Designing a minibinder against pyridoxamine 5'-phosphate oxidase

The target was pyridoxamine 5'-phosphate oxidase: MTATTTAAPRSRAQRRLDTEHRLAHDVDVWVATASPDGVPYLVPLSFDWDGEALLVSTPADSPTGRNLAATGRARLALGHTRDVSMIDGTVEVLEIDALSRERGDRFAEHTGFDPRTQKNPYRWFRITPHRVQAWREANEIAHRELLRDGRPVT

The starting binder was: MATLEERIRELLRRRGLGWLTRGAPTAKEIVEAARDYLEEIEAEGLELDDFGKKVYDALVEAVEIYRREERR

The two are predicted to dock like this:
Amino acid sequence: MTATTTAAPRSRAQRRLDTEHRLAHDVDVWVATASPDGVPYLVPLSFDWDGEALLVSTPADSPTGRNLAATGRARLALGHTRDVSMIDGTVEVLEIDALSRERGDRFAEHTGFDPRTQKNPYRWFRITPHRVQAWREANEIAHRELLRDGRPVT
Amino acid sequence: MATLEERIRELLRRRGLGWLTRGAPTAKEIVEAARDYLEEIEAEGLELDDFGKKVYDALVEAVEIYRREERR
Repeated sequence: MTATTTAAPRSRAQRRLDTEHRLAHDVDVWVATASPDGVPYLVPLSFDWDGEALLVSTPADSPTGRNLAATGRARLALGHTRDVSMIDGTVEVLEIDALSRERGDRFAEHTGFDPRTQKNPYRWFRITPHRVQAWREANEIAHRELLRDGRPVT
Repeated sequence: MATLEERIRELLRRRGLGWLTRGAPTAKEIVEAARDYLEEIEAEGLELDDFGKKVYDALVEAVEIYRREERR
């Protein structure tokens, strides 16, 4: 048994690196949305990070698809419940044929899923972070913001 | 021909660091943010894996592009 139950808090720089690693290498993200009247919804979606935004896709008529289109807002979670990167983002809605072939191919290669070939009508949703938080344990609640108002916290 | 800001912005975006350029109106401000991140990594003496080294190298490259243009 490892006797140490709580590691020392990571520095902001380490949390930033860990979050960037997840953005670059993970293929799925939890997507929290709400209807305009506040009914919450939470599902995992595949995503691809392009250096500025997360690209996701889901059926246009799904609860998530409707909420993203109606509100233009999402909260995302990467990692695990005790080691999380949280992202608040704004949403640009794109019709399924609005992306370049290359961008769609990149998504499909990264995720193993190509929404352009599905029977159901899918849309693309480009989610641009404006707030990012990362923490593991309660001793990491302090200084958990990495990005605020679209800018790095210093 | 791309401006200095455009070159630095594209470099950082390709390396997954485009968030450093949001809301920063000038190349100087982008590079200051990149330099601050470098200083955090160095001050903490972080042991960098392969991914972390790529991030570090991209930050260094952005700073160096700016420095070379300042000298001209």

All structures and binding effects described here were computed by a model, not measured.

The first variant, W19→Q in the binder's second helix, gave a loss in predicted affinity against the starting design, which remained the reference, meaning the best design so far. A large aromatic ring had become a smaller polar amide. Neither design was placed reliably on the target, so no contact could explain the loss.

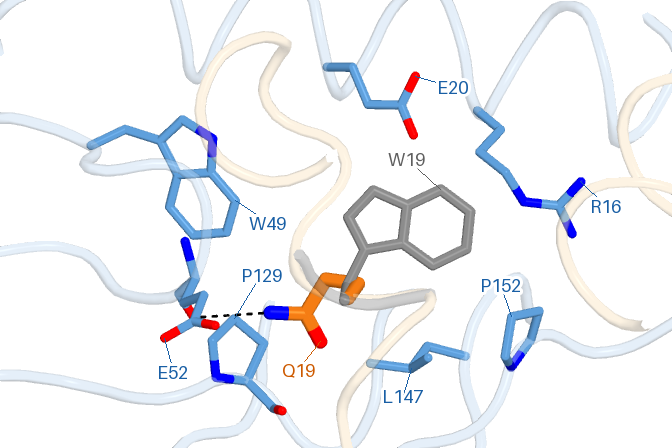
Binder W19→Q near target R16, E20, W49 and L147, with the old side chain gray, the new one orange and target residues blue. In every panel, a dashed line is a polar contact in that particular model; a bond that most other predictions lack is treated as absent in the text.

The verdict on D49→H, in a binder loop, was detrimental to predicted binding. The replacement removed a negative charge and added a ring. Aspartate often stabilizes turns, a possible explanation that the uncertain poses could not confirm.

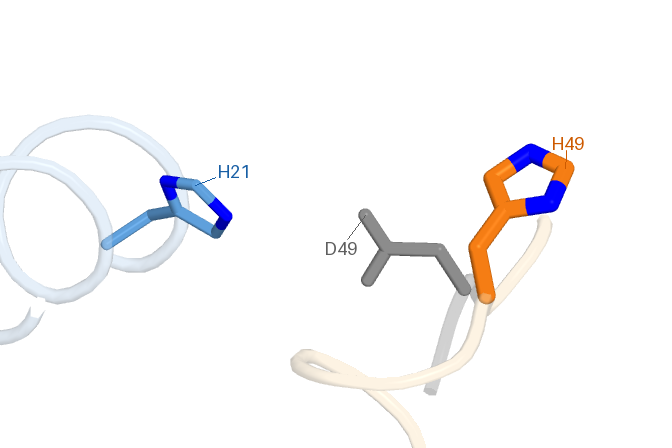
Binder D49→H beside target H21.

Predicted affinity for R13→D, in the binder's first helix, declined from the reference. The replacement reversed the charge and introduced a poorer helix former. Either might have mattered, but there were no dependable contacts to consult.

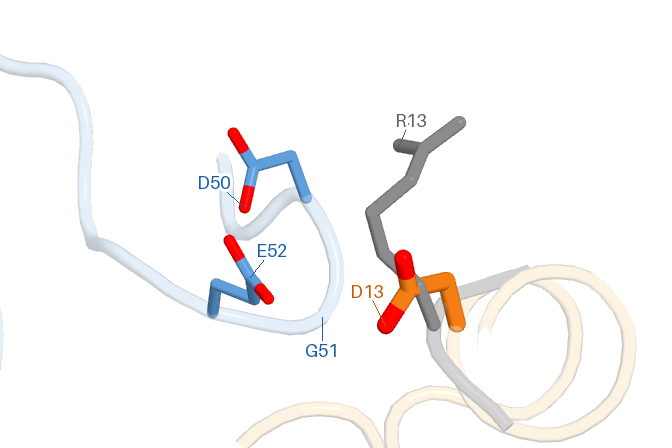
Binder R13→D with target D50, G51 and E52.

In modelled binding, the E40→D variant in the binder's third helix was essentially unchanged, and it was not kept. The side chain became one carbon shorter while staying acidic. The pose remained unsettled, but exact length appeared unimportant here.

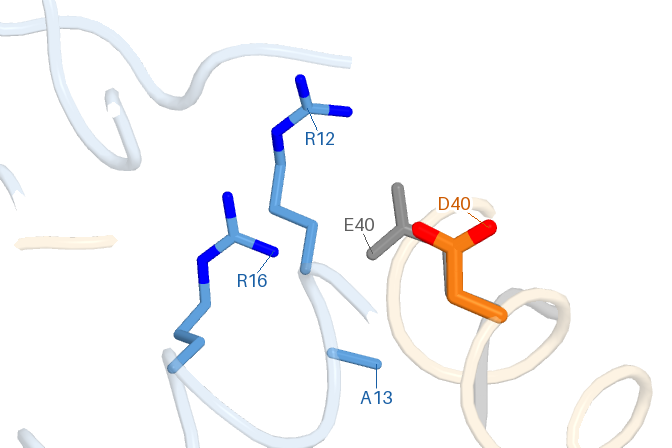
Binder E40→D with target R12, A13 and R16.

The call for F51→Y, in the binder's fourth helix, was that predicted binding went down. Tyrosine added only a hydroxyl to the ring, suggesting that extra polarity or length was unwelcome, although no reliable pose showed why.

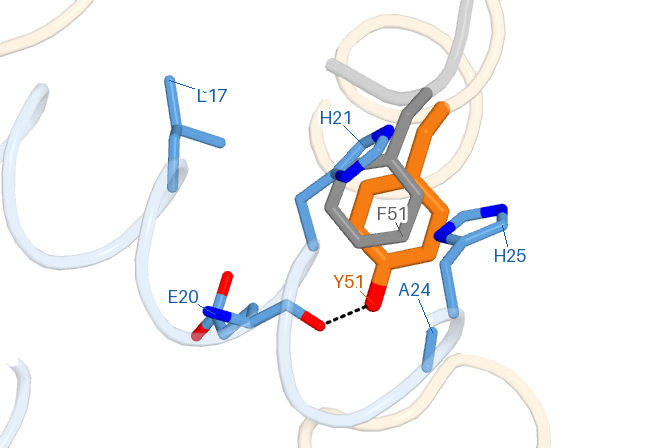
Binder F51→Y with target L17, E20, H21, A24 and H25.

Variant R22→N, in the loop after the binder's second helix, came out about level in predicted affinity and was set aside. Trading a long, positive side chain for a short, neutral one mattered little, and the binder's placement stayed uncertain.

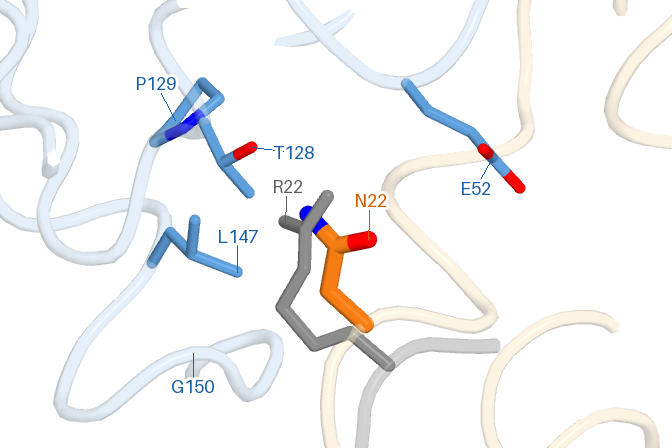
Binder R22→N near target E52, T128 and P129.

The I41→L variant, in the binder's third helix, was judged inconsequential for predicted binding and was not retained. These residues share their size and hydrophobicity, so the position seemed to tolerate altered branching. Its contacts were unresolved.

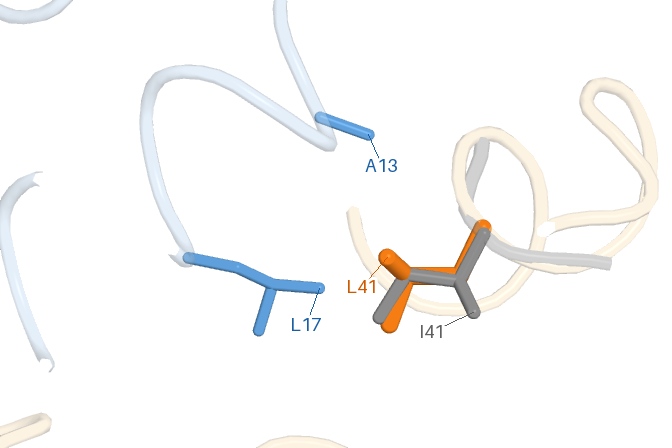
Binder I41→L with target A13 and L17.

For F51→P, computed affinity fell below the reference. Proline removed the aromatic ring and a backbone hydrogen-bond donor from the binder's fourth helix. Without a trustworthy pose, lost packing could not be distinguished from a disturbed helix.

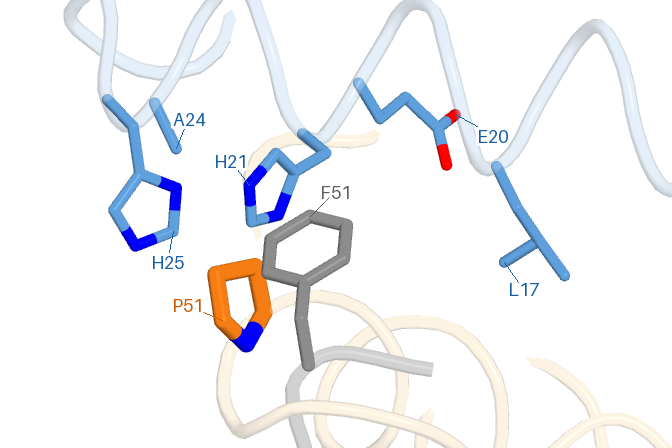
Binder F51→P with target L17, E20, H21, A24 and H25.

As for predicted binding, the G18→H variant in the binder's second helix was about the same, and glycine stayed. There was apparently room for a ring but no reward for it, and the complex remained poorly defined.

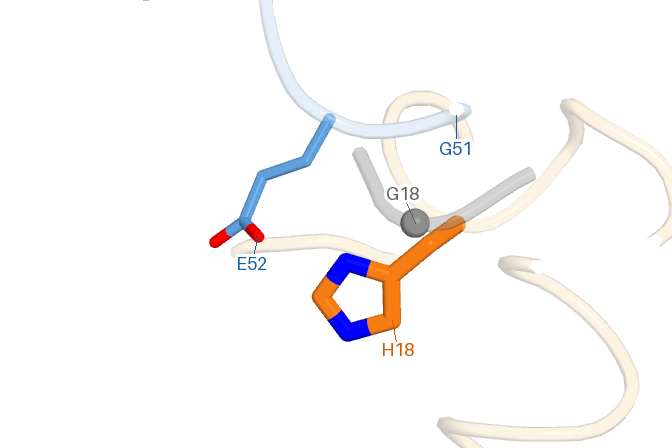
Binder G18→H with target G51 and E52.

With I41→E, expected binding was down. A charge had replaced a hydrocarbon in the binder's third helix. Since leucine had been tolerated, a preference for nonpolar side chains was plausible, though no firm contacts supported it.

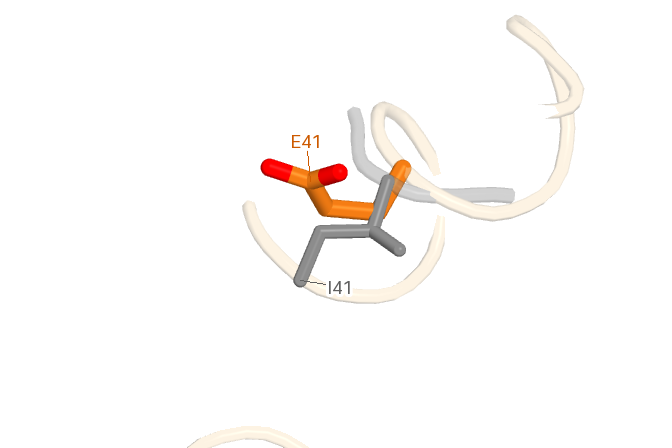
Binder I41→E, with the old binder laid onto the new pose and no target residue near enough to draw.

Variant I41→Y, at the same binder position, brought a loss in predicted affinity. The pose was again doubtful, but together the three replacements suggested a need for a medium-sized aliphatic side chain.

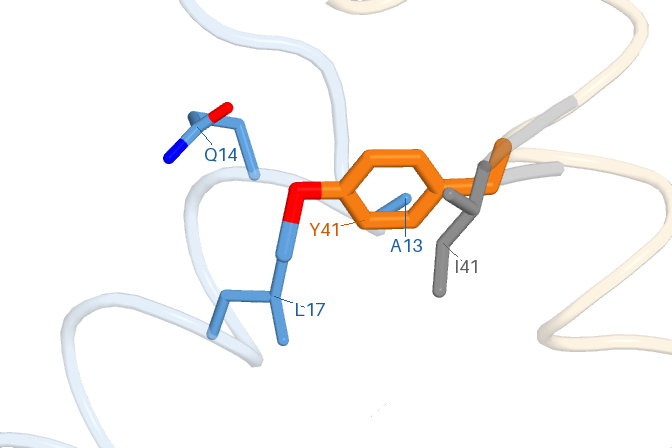
Binder I41→Y with target A13, Q14 and L17.

The prediction for L17→K, in the binder's second helix, was a detrimental effect on binding. A branched hydrophobic side chain became long, flexible and positive. The unreliable placement left open whether charge or shape was responsible.

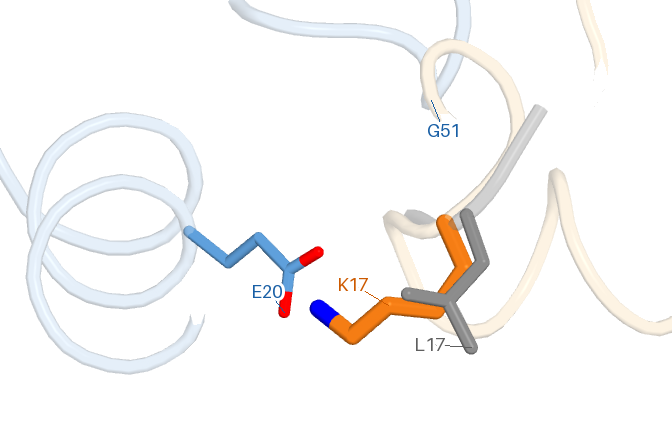
Binder L17→K with target E20 and G51.

Modelled affinity for F51→H, in the binder's fourth helix, dropped relative to the reference. Histidine offered a smaller, more polar ring. Contacts remained unknown, but the results with tyrosine, proline and histidine all fitted a preference for a nonpolar aromatic ring.

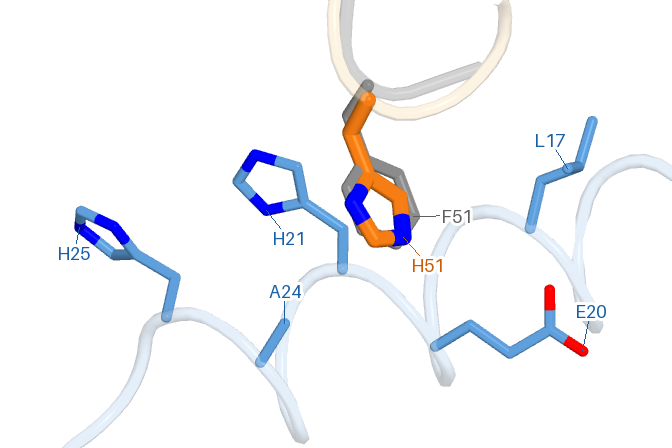
Binder F51→H with target L17, E20, H21, A24 and H25.

Binding of the L17→A variant was predicted to be impaired. Alanine left only a methyl group at this site in the binder's second helix. No dependable pose explained the result, but unlike the loss with lysine, it could not be blamed on added charge.

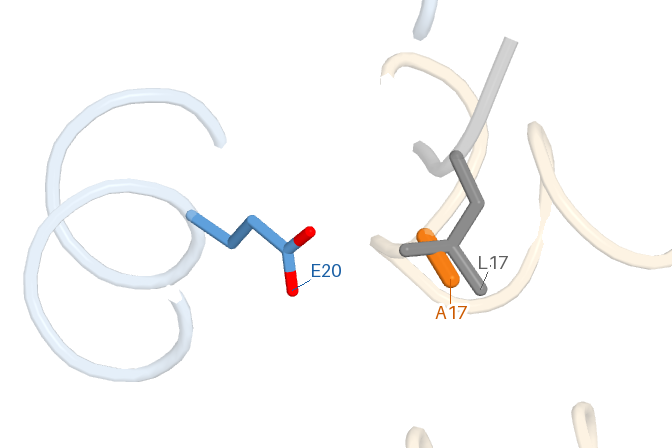
Binder L17→A beside target E20.

The call for T21→S, in the binder's second helix, was roughly flat predicted binding, so threonine stayed. Serine kept the hydroxyl and dropped a methyl that seemingly contributed little. The binder still had no settled position.

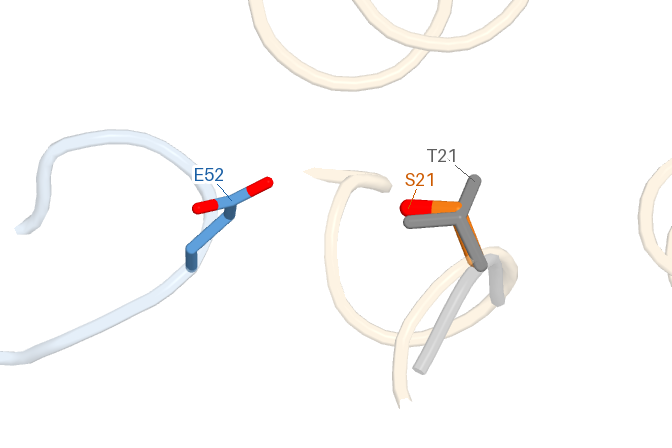
Binder T21→S beside target E52.

Variant D36→M, in the binder's third helix, gave near parity in predicted affinity. Exchanging an acid for a flexible hydrophobic side chain did not resolve the pose, and the starting design remained the reference.

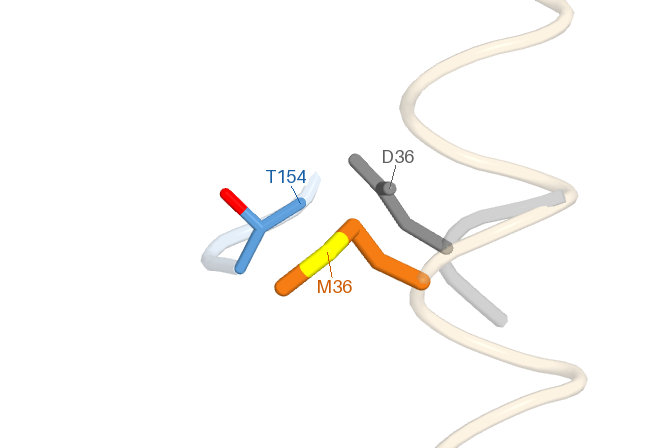
Binder D36→M beside target T154.

The verdict on G23→H, in the loop after the binder's second helix, was strongly beneficial for predicted binding. With glycine there had been no reliable pose; now the binder had one, with its H23 resting against target R151 and P152. A flat imidazole ring can pack well against both arginine and proline, and may have anchored the binder to this target loop. Replacing glycine may also have stiffened the binder's own loop. This variant became the reference.

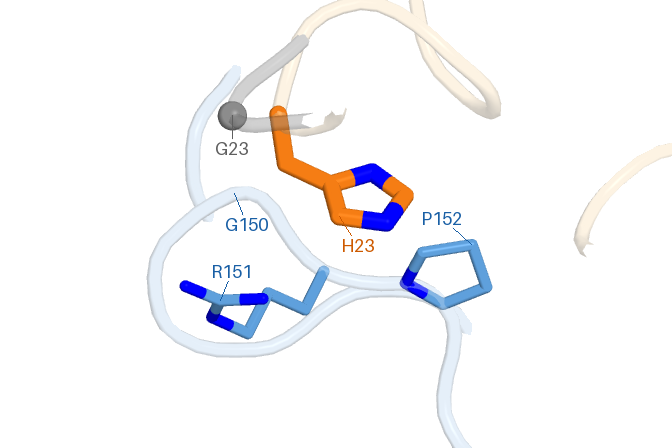
Binder G23→H with target G150, R151 and P152.

Predicted affinity for L46→V, in the loop after the binder's third helix, declined from the new reference. Leucine had touched target A13 and Q14, whereas the shorter valine reached only Q14. Elsewhere, binder E40 gained packing against target A13, and binder W19 gained a backbone hydrogen bond with target G51 but lost contact with target V132 and L146. The lost hydrophobic packing probably outweighed the gains, and leucine was retained.

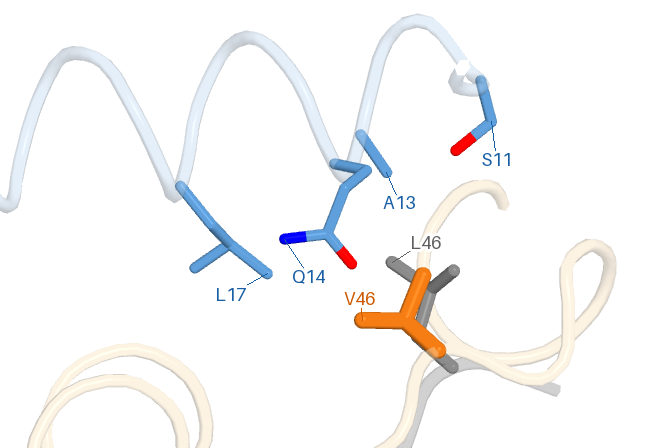
Binder L46→V with target S11, A13, Q14 and L17.

In predicted binding, the L17→T variant in the binder's second helix was improved. Leucine had only grazed target E20 and G51, whereas threonine formed a hydrogen bond to that glutamate. A short hydroxyl-bearing side chain seemed to suit the carboxylate: alanine had offered no donor, and lysine was perhaps too long, though both were tried before binder H23 was present. The backbone of binder G16 also gained a hydrogen bond to target W49, binder W19 made a backbone-to-backbone one with target G51, and binder I41 settled against target L17. These changes may have shared in the gain, and the replacement was kept.

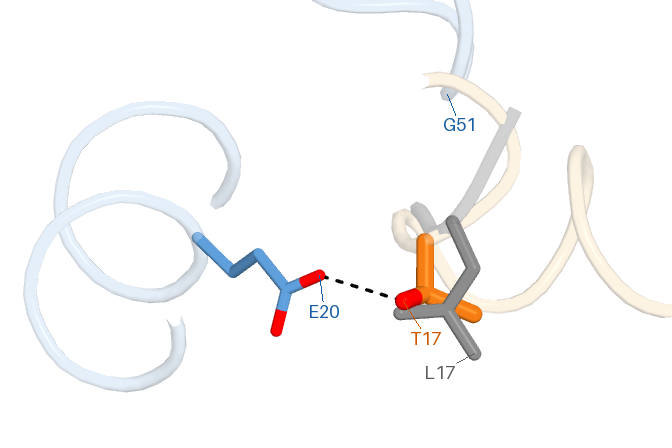
Binder L17→T with target E20 and G51.

The best design overall carried L17→T/G23→H and was predicted to bind far better than the start: MATLEERIRELLRRRGTGWLTRHAPTAKEIVEAARDYLEEIEAEGLELDDFGKKVYDALVEAVEIYRREERR

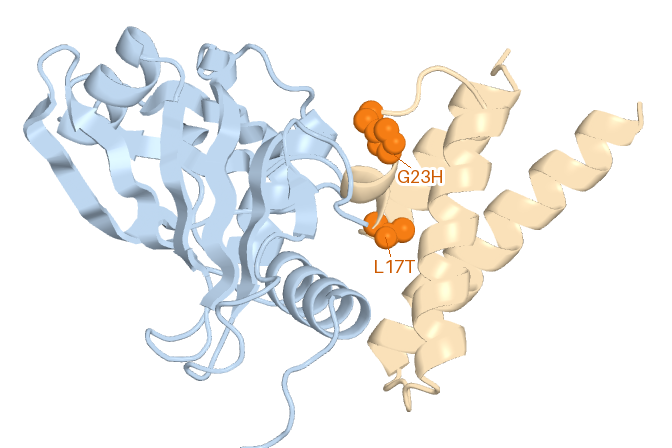
The whole final complex, with the target pale blue, the binder pale orange and the side chains from L17→T/G23→H as orange spheres.

For this target, the predictions favored two features above all: a ring at binder position 23 to lie against target R151 and P152, and a small hydrogen-bond donor at binder position 17 to meet target E20. In the confidently modelled final complex, that glutamate also accepted hydrogen bonds from binder W19 and Y37. The large ring of W19 packed among target R16, E20, W49, V132, L146 and L147, while the backbones of binder G18 and W19 bonded to that of target G51.

Along the target helix, the predictions favored nonpolar side chains of well-matched size: leucine at binder position 46 against target A13 and Q14, isoleucine or leucine at 41 near target L17, and phenylalanine at 51 against target E20, H21, A24 and H25. Complementary charges accompanied this packing, with binder E40 in a salt bridge to target R16 and binder R13 lying against target E52. Most replacements were assessed before a reliable pose existed, so linking their outcomes to these contacts was an inference. With that caution, the changes the predictions disfavored in the binder were removing the ring at 19, reversing the charge at 13, shortening 46, placing lysine or alanine at 17, adding an acid or a bulky ring at 41, and putting a polar ring or proline at 51.